User: The target is a cupin from an Acidobacteriota bacterium: MMSRKIVAGSRALIAQVYLKQGALVPLHAHESEQLTYVLQGSLRVVVDGEEAIVRAGEVVHIPSGIAHQAEALADTLELDVFSPVREDWLVDRLDGDG

The starting binder is a nanobody, numbered sequentially like the target: QVQLQESGGGLVQPGGSLRLSCAASGSVSRFSDMGWYRQAPGKQREPVAISMSGGSTRYAEPVKGRFTISRDNAQNKVYLQMNSLKPEDTAVYYCWLWDHARFSVSWGQGTQVTVSS

This is the structural model for those sequences.
């Protein structure tokens, strides 16, 4: 249902994320500030309890520590930018998976 | 893969308590969030409580002060203690796990909680 490709610098990480229609990223929070730029499709996001529909060409901002969830309303391609870097997304890289 | 098994649902009177359990098996990453969603008939699945990998917890407003999530990382289990239950808490409760390292979400099959006299 979900996949990603990641490039990380020292202070920022960008991921290209694909979500199949109906994929639900459950409610969670993280220290890294997030910007999600939808390239294709659309997302229903709930950020701090407030729902919004984010369509192609639009960006949603998720402040540091704020609870959010996202549901793909169609097959969706998005760019997620995080700062600081999401260390939990780099574990496979440190284990030598390249 | 991660497999999730819920238990502890049932029928309870208003004001009563239930404790739900969820056991995760398979390769569970230390970068996993676990929690509970619920779905009442005719409604969208909604969050109830989360236990994030860093130890912090969050609760949906309707359950604050009544429900407590806890986690046993050694056994890869998450629990939901539900006190002061109300008829509006009637729903199927789903355990979930989000593995950030693998970029995957797993859902349990659900356990029915019914609060009625």
């Amino acid at each position: 249902m979900m996949s990603r490709k990641i490039v990380a610098g020292s202070r920022a990480l960008i991921a290209q994320v694909y979500l199949k229609q109906g994929a639900l990223v459950p409610l969670h929070a993280h220290e890294s500030e997030q910007l999600t730029y939808v390239l294709q499709g659309s997302l229903r996001v709930v950020v701090d309890g407030e729902e919004a529909i984010v369509r192609a060409g639009e960006v949603v901002h998720i402040p540091s520590g704020i609870a959010h969830q996202a549901e793909a309303l169609a097959d969706t391609l998005e760019l997620d930018v995080f700062s600081p870097v999401r260390e939990d997304w780099l574990v496979d890289r440190l284990d030598g998976d390249g | 893969q991660v497999q999730l098994q819920e238990s502890g649902g049932g029928l309870v009177q208003p004001g009563g308590s239930l404790r739900l359990s969820c056991a995760a098996s398979g390769s569970v990453s230390r970068f996993s969030d676990m929690g509970w969603y619920r779905q009442a008939p005719g409604k969208q699945r909604e969050p109830v409580a989360i236990s994030m990998s860093g130890g912090s917890t969050r609760y949906a407003e309707p359950v604050k002060g009544r429900f407590t999530i806890s986690r046993d990382n050694a056994q890869n289990k998450v629990y939901l203690q539900m006190n002061s239950l109300k008829p509006e808490d009637t729903a199927v409760y789903y355990c979930w796990l989000w593995d950030h390292a693998r970029f995957s979400v797993s859902w349990g099959q659900g356990t029915q909680v019914t609060v009625s006299s």

Where do they meet?

Model: The binder's framework and CDR2 lie against the target's Leu24 to Ala29. CDR3 shares that stretch and reaches target Met2 to Arg4, Val17, Arg86 and Trp89, while CDR1 meets target Asp88 and Val91. Every structure and binding effect here, however plausible, is computed rather than measured.

User: Round one pairs the substitutions I50P and F103A. Is affinity predicted to be enhanced over the starting design, our incumbent?

Model: No, greatly diminished, with no reliable complex modelled. Binder Ile50 had touched target Leu27, and Phe103 had nestled among target Met2, Ser3, Arg4, Val17 and Trp89. Alanine removes that ring and proline may distort the strand, so either could be responsible.

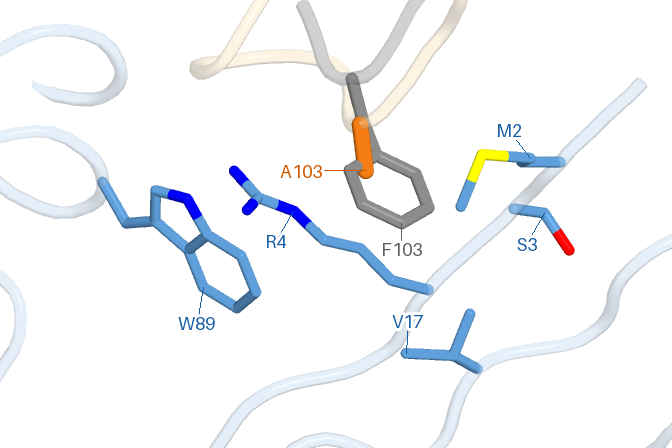
F103A beside target Met2, Arg4, Val17 and Trp89, with the old side chain gray, the new one orange and target residues blue. In every panel, a dashed line is a polar contact in that particular model; the text goes by what most predictions agree on, which may be fewer bonds.

User: Is the R58Y variant a weaker or stronger partner?

Model: Apparently neither, as predicted. In CDR2, Arg58's hydrogen bond to the target's Gly65 backbone gives way to tyrosine resting against target Leu27, and binder Met52 loses target Ala29. Gains and losses may cancel. The incumbent stays.

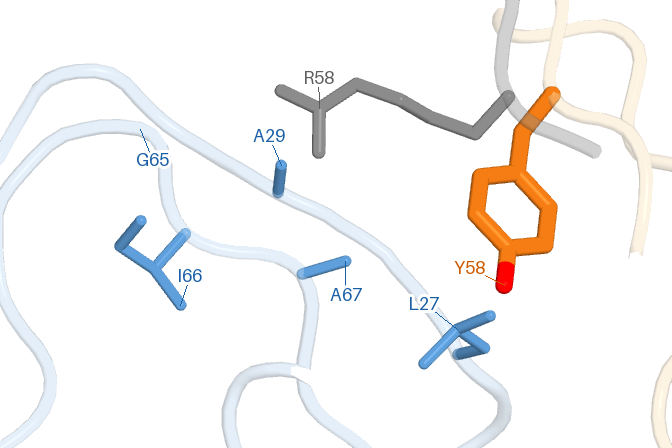
R58Y with target Leu27, Ala29 and Gly65.

User: Would W96K with F103L leave the binder binding any differently?

Model: Yes, far more weakly in the prediction, and the pair is dropped. Binder Trp96 had covered target Pro26; lysine brings a charge to that nonpolar spot, while leucine removes the ring at 103. With no dependable pose, neither can be singled out.

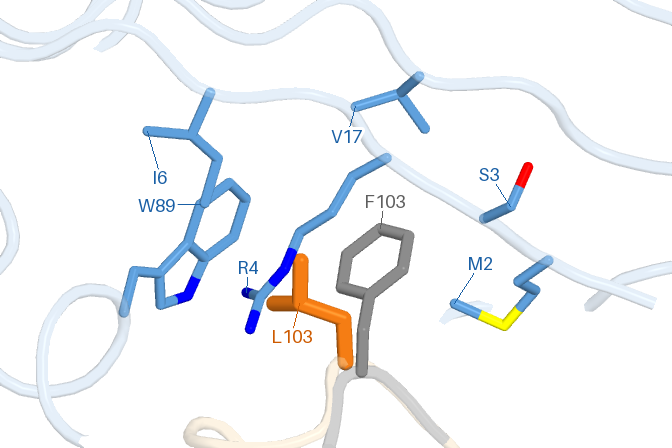
F103L laid onto the earlier design's pose, with target Met2, Arg4, Val17 and Trp89.

User: Does F31Y with R102Y enhance predicted affinity?

Model: Yes, and this becomes the incumbent. Binder Tyr31 keeps phenylalanine's contacts with target Asp88 and Val91. Position 102 stays peripheral, grazing target Arg93 instead of Arg4, and binder His100 gains packing and a hydrogen bond with target Trp89. Removing a positive charge near target arginines may help, but the substitutions share the credit.

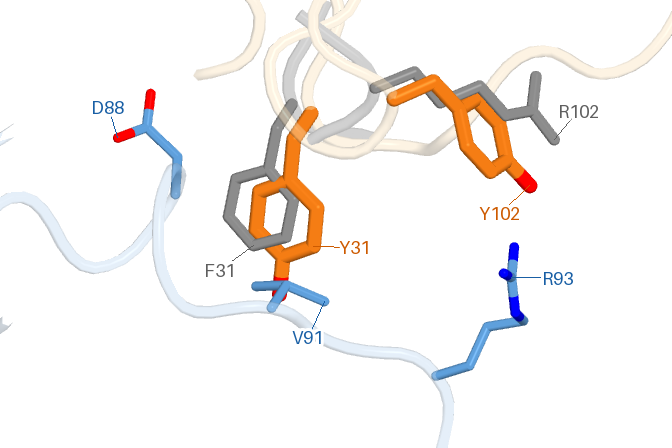
F31Y and R102Y with target Asp88, Val91 and Arg93.

User: Does R58Y combined with W98L make a weaker or stronger partner?

Model: Much stronger, the modelling suggests, so both are carried forward. Binder Arg58, by now only skimming the target, becomes a tyrosine against target Leu27 and Ala67. At CDR3 position 98, leucine keeps target Val25 and His28, trading Met2 and Trp89 for Pro26. Binder His100 loses its Trp89 contacts. R58Y alone was neutral earlier, which hints that leucine fits this nonpolar stretch better, though W98L is not isolated.

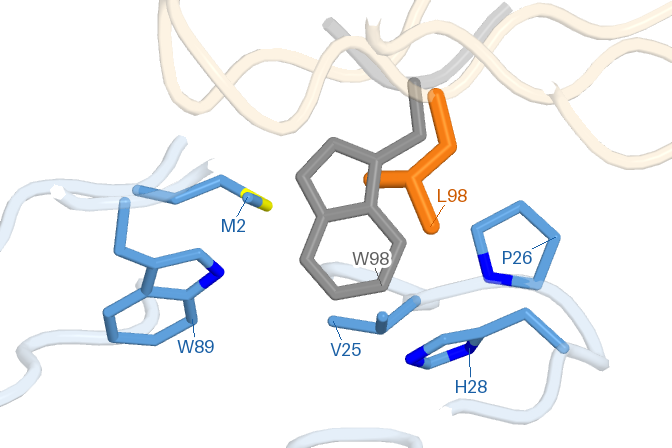
W98L with target Met2, Val25, Pro26, His28 and Trp89.

User: Would M52I with F103G change binding?

Model: Yes, it is predicted to weaken, so the incumbent stands. In CDR2, Ile52 keeps methionine's contact with target His28 but loses Ala29. Gly103, lacking a side chain, only brushes target Met2 and Arg4. Binder Leu98 also loses target Val25, and binder Val105 loses target Met2. The vacated ring site is a plausible cause, but M52I may contribute.

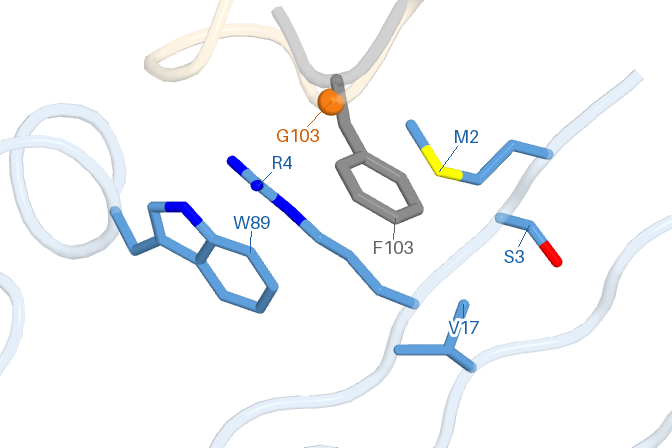
F103G with target Met2, Ser3, Arg4, Val17 and Trp89.

User: Does F103K with S104D improve the expected affinity?

Model: No, it falls sharply, no credible complex emerges, and neither is kept. Binder Ser104 had scarcely reached target Met2. Lysine at 103 would put a positive charge near target Arg4, among nonpolar groups that suited phenylalanine. That looks the likelier problem, though the substitutions come together.

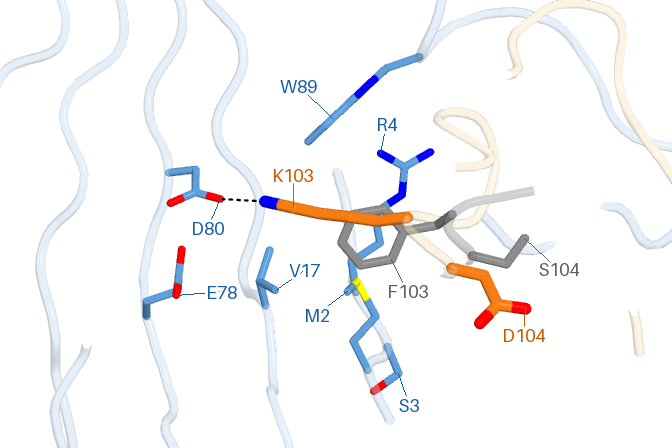
F103K and S104D with target Met2, Arg4, Val17, Glu78, Asp80 and Trp89.

User: Is the Y31L variant a weaker or stronger partner?

Model: Far weaker, by prediction, and it is set aside. Yet binder Leu31 touches target Asp88 and Val91 just as tyrosine did. Elsewhere, binder Tyr37 gains packing with target Gln69 and binder Leu98 loses target Val25. These small shifts do not explain so large a drop.

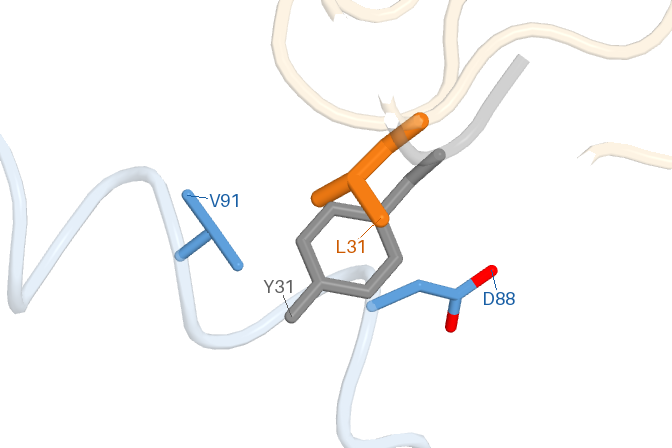
Y31L with target Asp88 and Val91.

User: Would Y31V bind any differently from the incumbent?

Model: No, essentially no differently in the model, so Tyr31 stays. Valine also meets target Asp88 and Val91, and binder Leu98 again loses target Val25. This time binder His100 regains its packing and hydrogen bond with target Trp89, and binder Ala101 reaches target Val91, perhaps compensating. Evidently position 31 need not be aromatic.

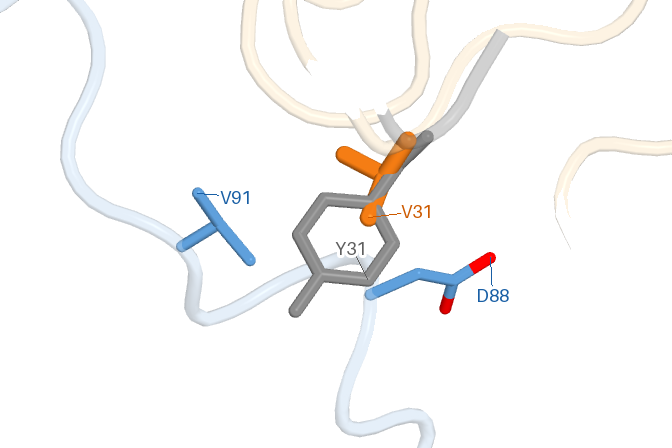
Y31V with target Asp88 and Val91.

User: Does Y58W show enhanced predicted affinity?

Model: No, comparable, and tyrosine remains. Binder Trp58 keeps the contact with target Leu27 but loses Ala67. Either ring can apparently cover that leucine, and extra bulk adds nothing evident.

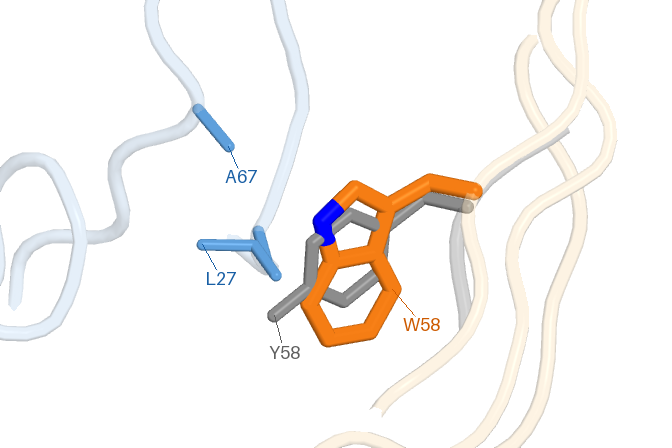
Y58W with target Leu27 and Ala67.

User: Is D33R with F103L a weaker or stronger partner?

Model: Much weaker, the prediction says, with no trustworthy pose, so the incumbent holds. Binder Asp33, in CDR1, had been at the fringe of target His28. Arginine reverses its charge and adds bulk, while leucine replaces the ring at 103. Their effects cannot be separated here.

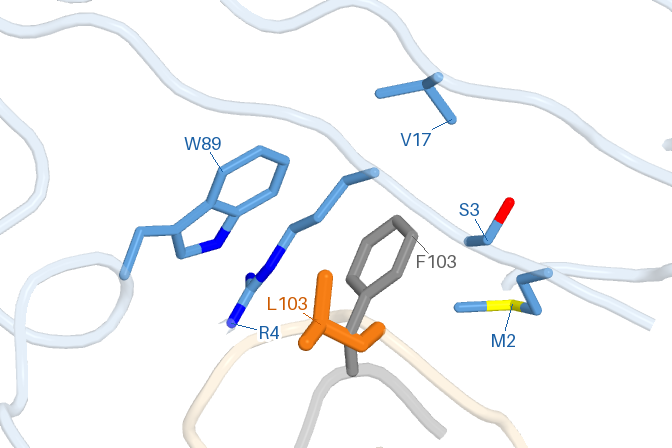
F103L overlaid on the earlier design's pose, with target Met2, Arg4, Val17 and Trp89.

User: Would F103L alone make a difference?

Model: Yes, modelled binding is far weaker, and Phe103 stays. Leucine still touches target Met2, Ser3 and Arg4 but loses Val17 and Trp89, and binder Leu98 loses target Val25. Being hydrophobic seems insufficient: the longer, flat ring apparently bridges this site. This substitution could account for much of the loss in both pairs containing it.

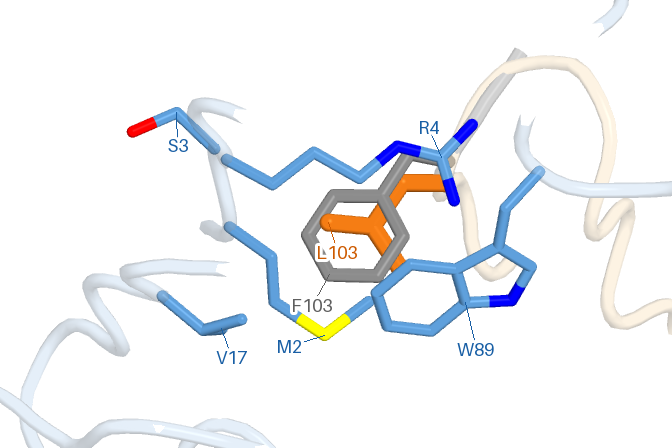
F103L with target Met2, Ser3, Arg4, Val17 and Trp89.

User: Does W96T enhance affinity in the prediction?

Model: Yes, and it becomes the incumbent. Binder Thr96 touches target Pro26 as tryptophan did, while binder Ile50 loses target Leu27. No new contact explains the gain. Perhaps a smaller side chain meets the proline with less crowding.

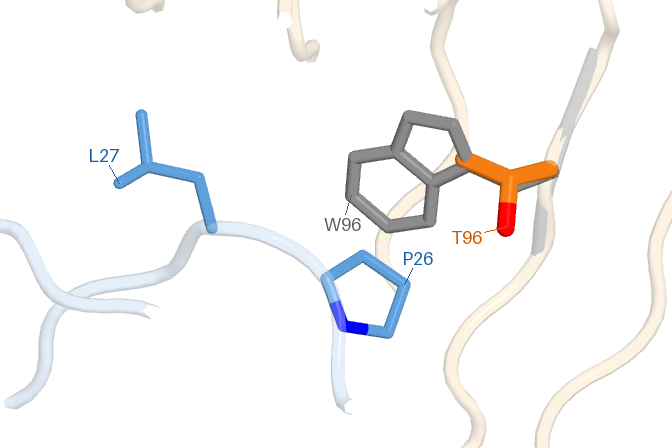
W96T with target Pro26 and Leu27.

User: Is Y31L with A101G a weaker or stronger partner?

Model: Weaker, as computed, and the pair is discarded. Binder Leu31 retains target Asp88 and Val91. Gly101 only skirts target Arg4 and Asp92, and the backbone hydrogen bonds from binder positions 100 and 101 to Arg4 both disappear. Glycine may loosen the loop, but Y31L was already harmful alone, so glycine's share is uncertain.

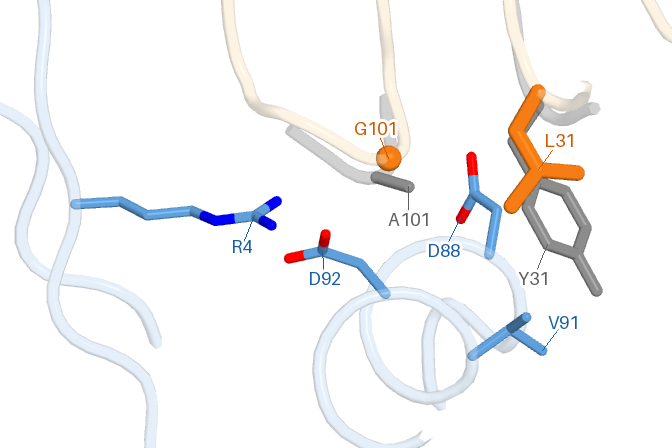
A101G and Y31L with target Arg4, Asp88, Val91 and Asp92.

User: Would S104D by itself alter binding?

Model: No, essentially no change is predicted, and serine stays. Either residue at binder position 104 makes only glancing contact with target Met2, so the charge probably remains in solvent. That points to lysine as the trouble in the earlier F103K and S104D pair.

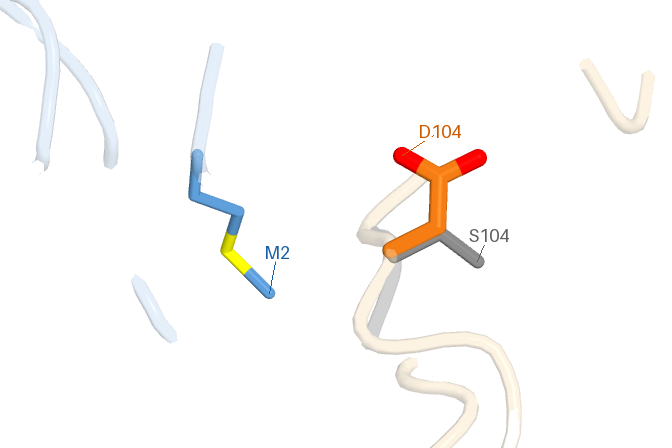
S104D with target Met2.

User: Does T96I show enhanced predicted affinity?

Model: No, comparable, so threonine is retained. Binder Ile96 also rests against target Pro26, although binder Trp107 loses its contact with that proline. Both side chains are branched and smaller than tryptophan, suggesting that size matters more here than threonine's hydroxyl.

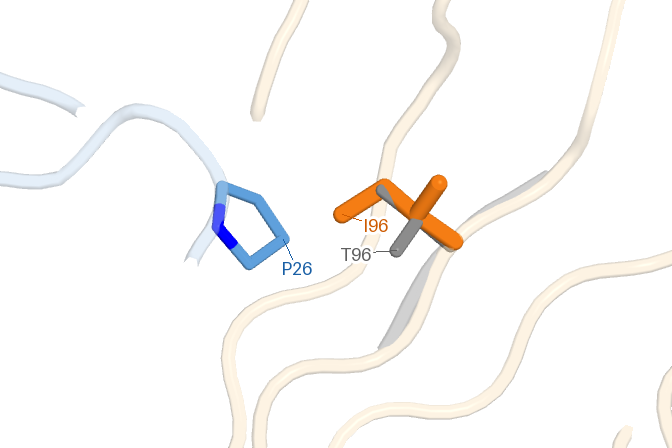
T96I with target Pro26.

User: Which design comes out best overall?

Model: The one carrying F31Y, R58Y, T96 in place of Trp96, W98L and R102Y. It has a confidently modelled interface and is predicted to bind far better than the start: QVQLQESGGGLVQPGGSLRLSCAASGSVSRYSDMGWYRQAPGKQREPVAISMSGGSTYYAEPVKGRFTISRDNAQNKVYLQMNSLKPEDTAVYYCTLLDHAYFSVSWGQGTQVTVSS

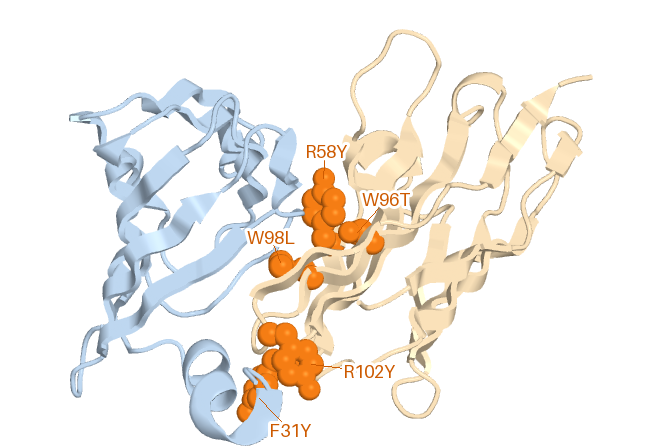
The whole final complex, with the target pale blue, the binder pale orange and side chains that differ from the start as orange spheres.

User: What does this target want from a binder?

Model: The predictions favor phenylalanine at binder position 103, spanning target Met2 to Arg4, Val17 and Trp89. Every variant replacing it fares worse, though only leucine is examined alone. They also favor keeping His100 and Ala101, whose backbones hydrogen bond to target Arg4, with the histidine also bonding to target Arg86.

Along target Leu24 to His28, the favored binder has threonine or isoleucine at 96, and leucine at 98 together with tyrosine or tryptophan at 58. Binder Tyr37 hydrogen bonds to the target's Leu27 backbone and Gln69, while binder Pro47, Val105 and Trp107 add nonpolar contact, though none of these four is varied.

Against target Asp88 and Val91, binder position 31 takes tyrosine or valine. Tyr102 is supported only alongside Tyr31, and position 104 tolerates aspartate. The predictions argue against leucine at 31, losing the ring at 103 and, more tentatively, glycine at 101.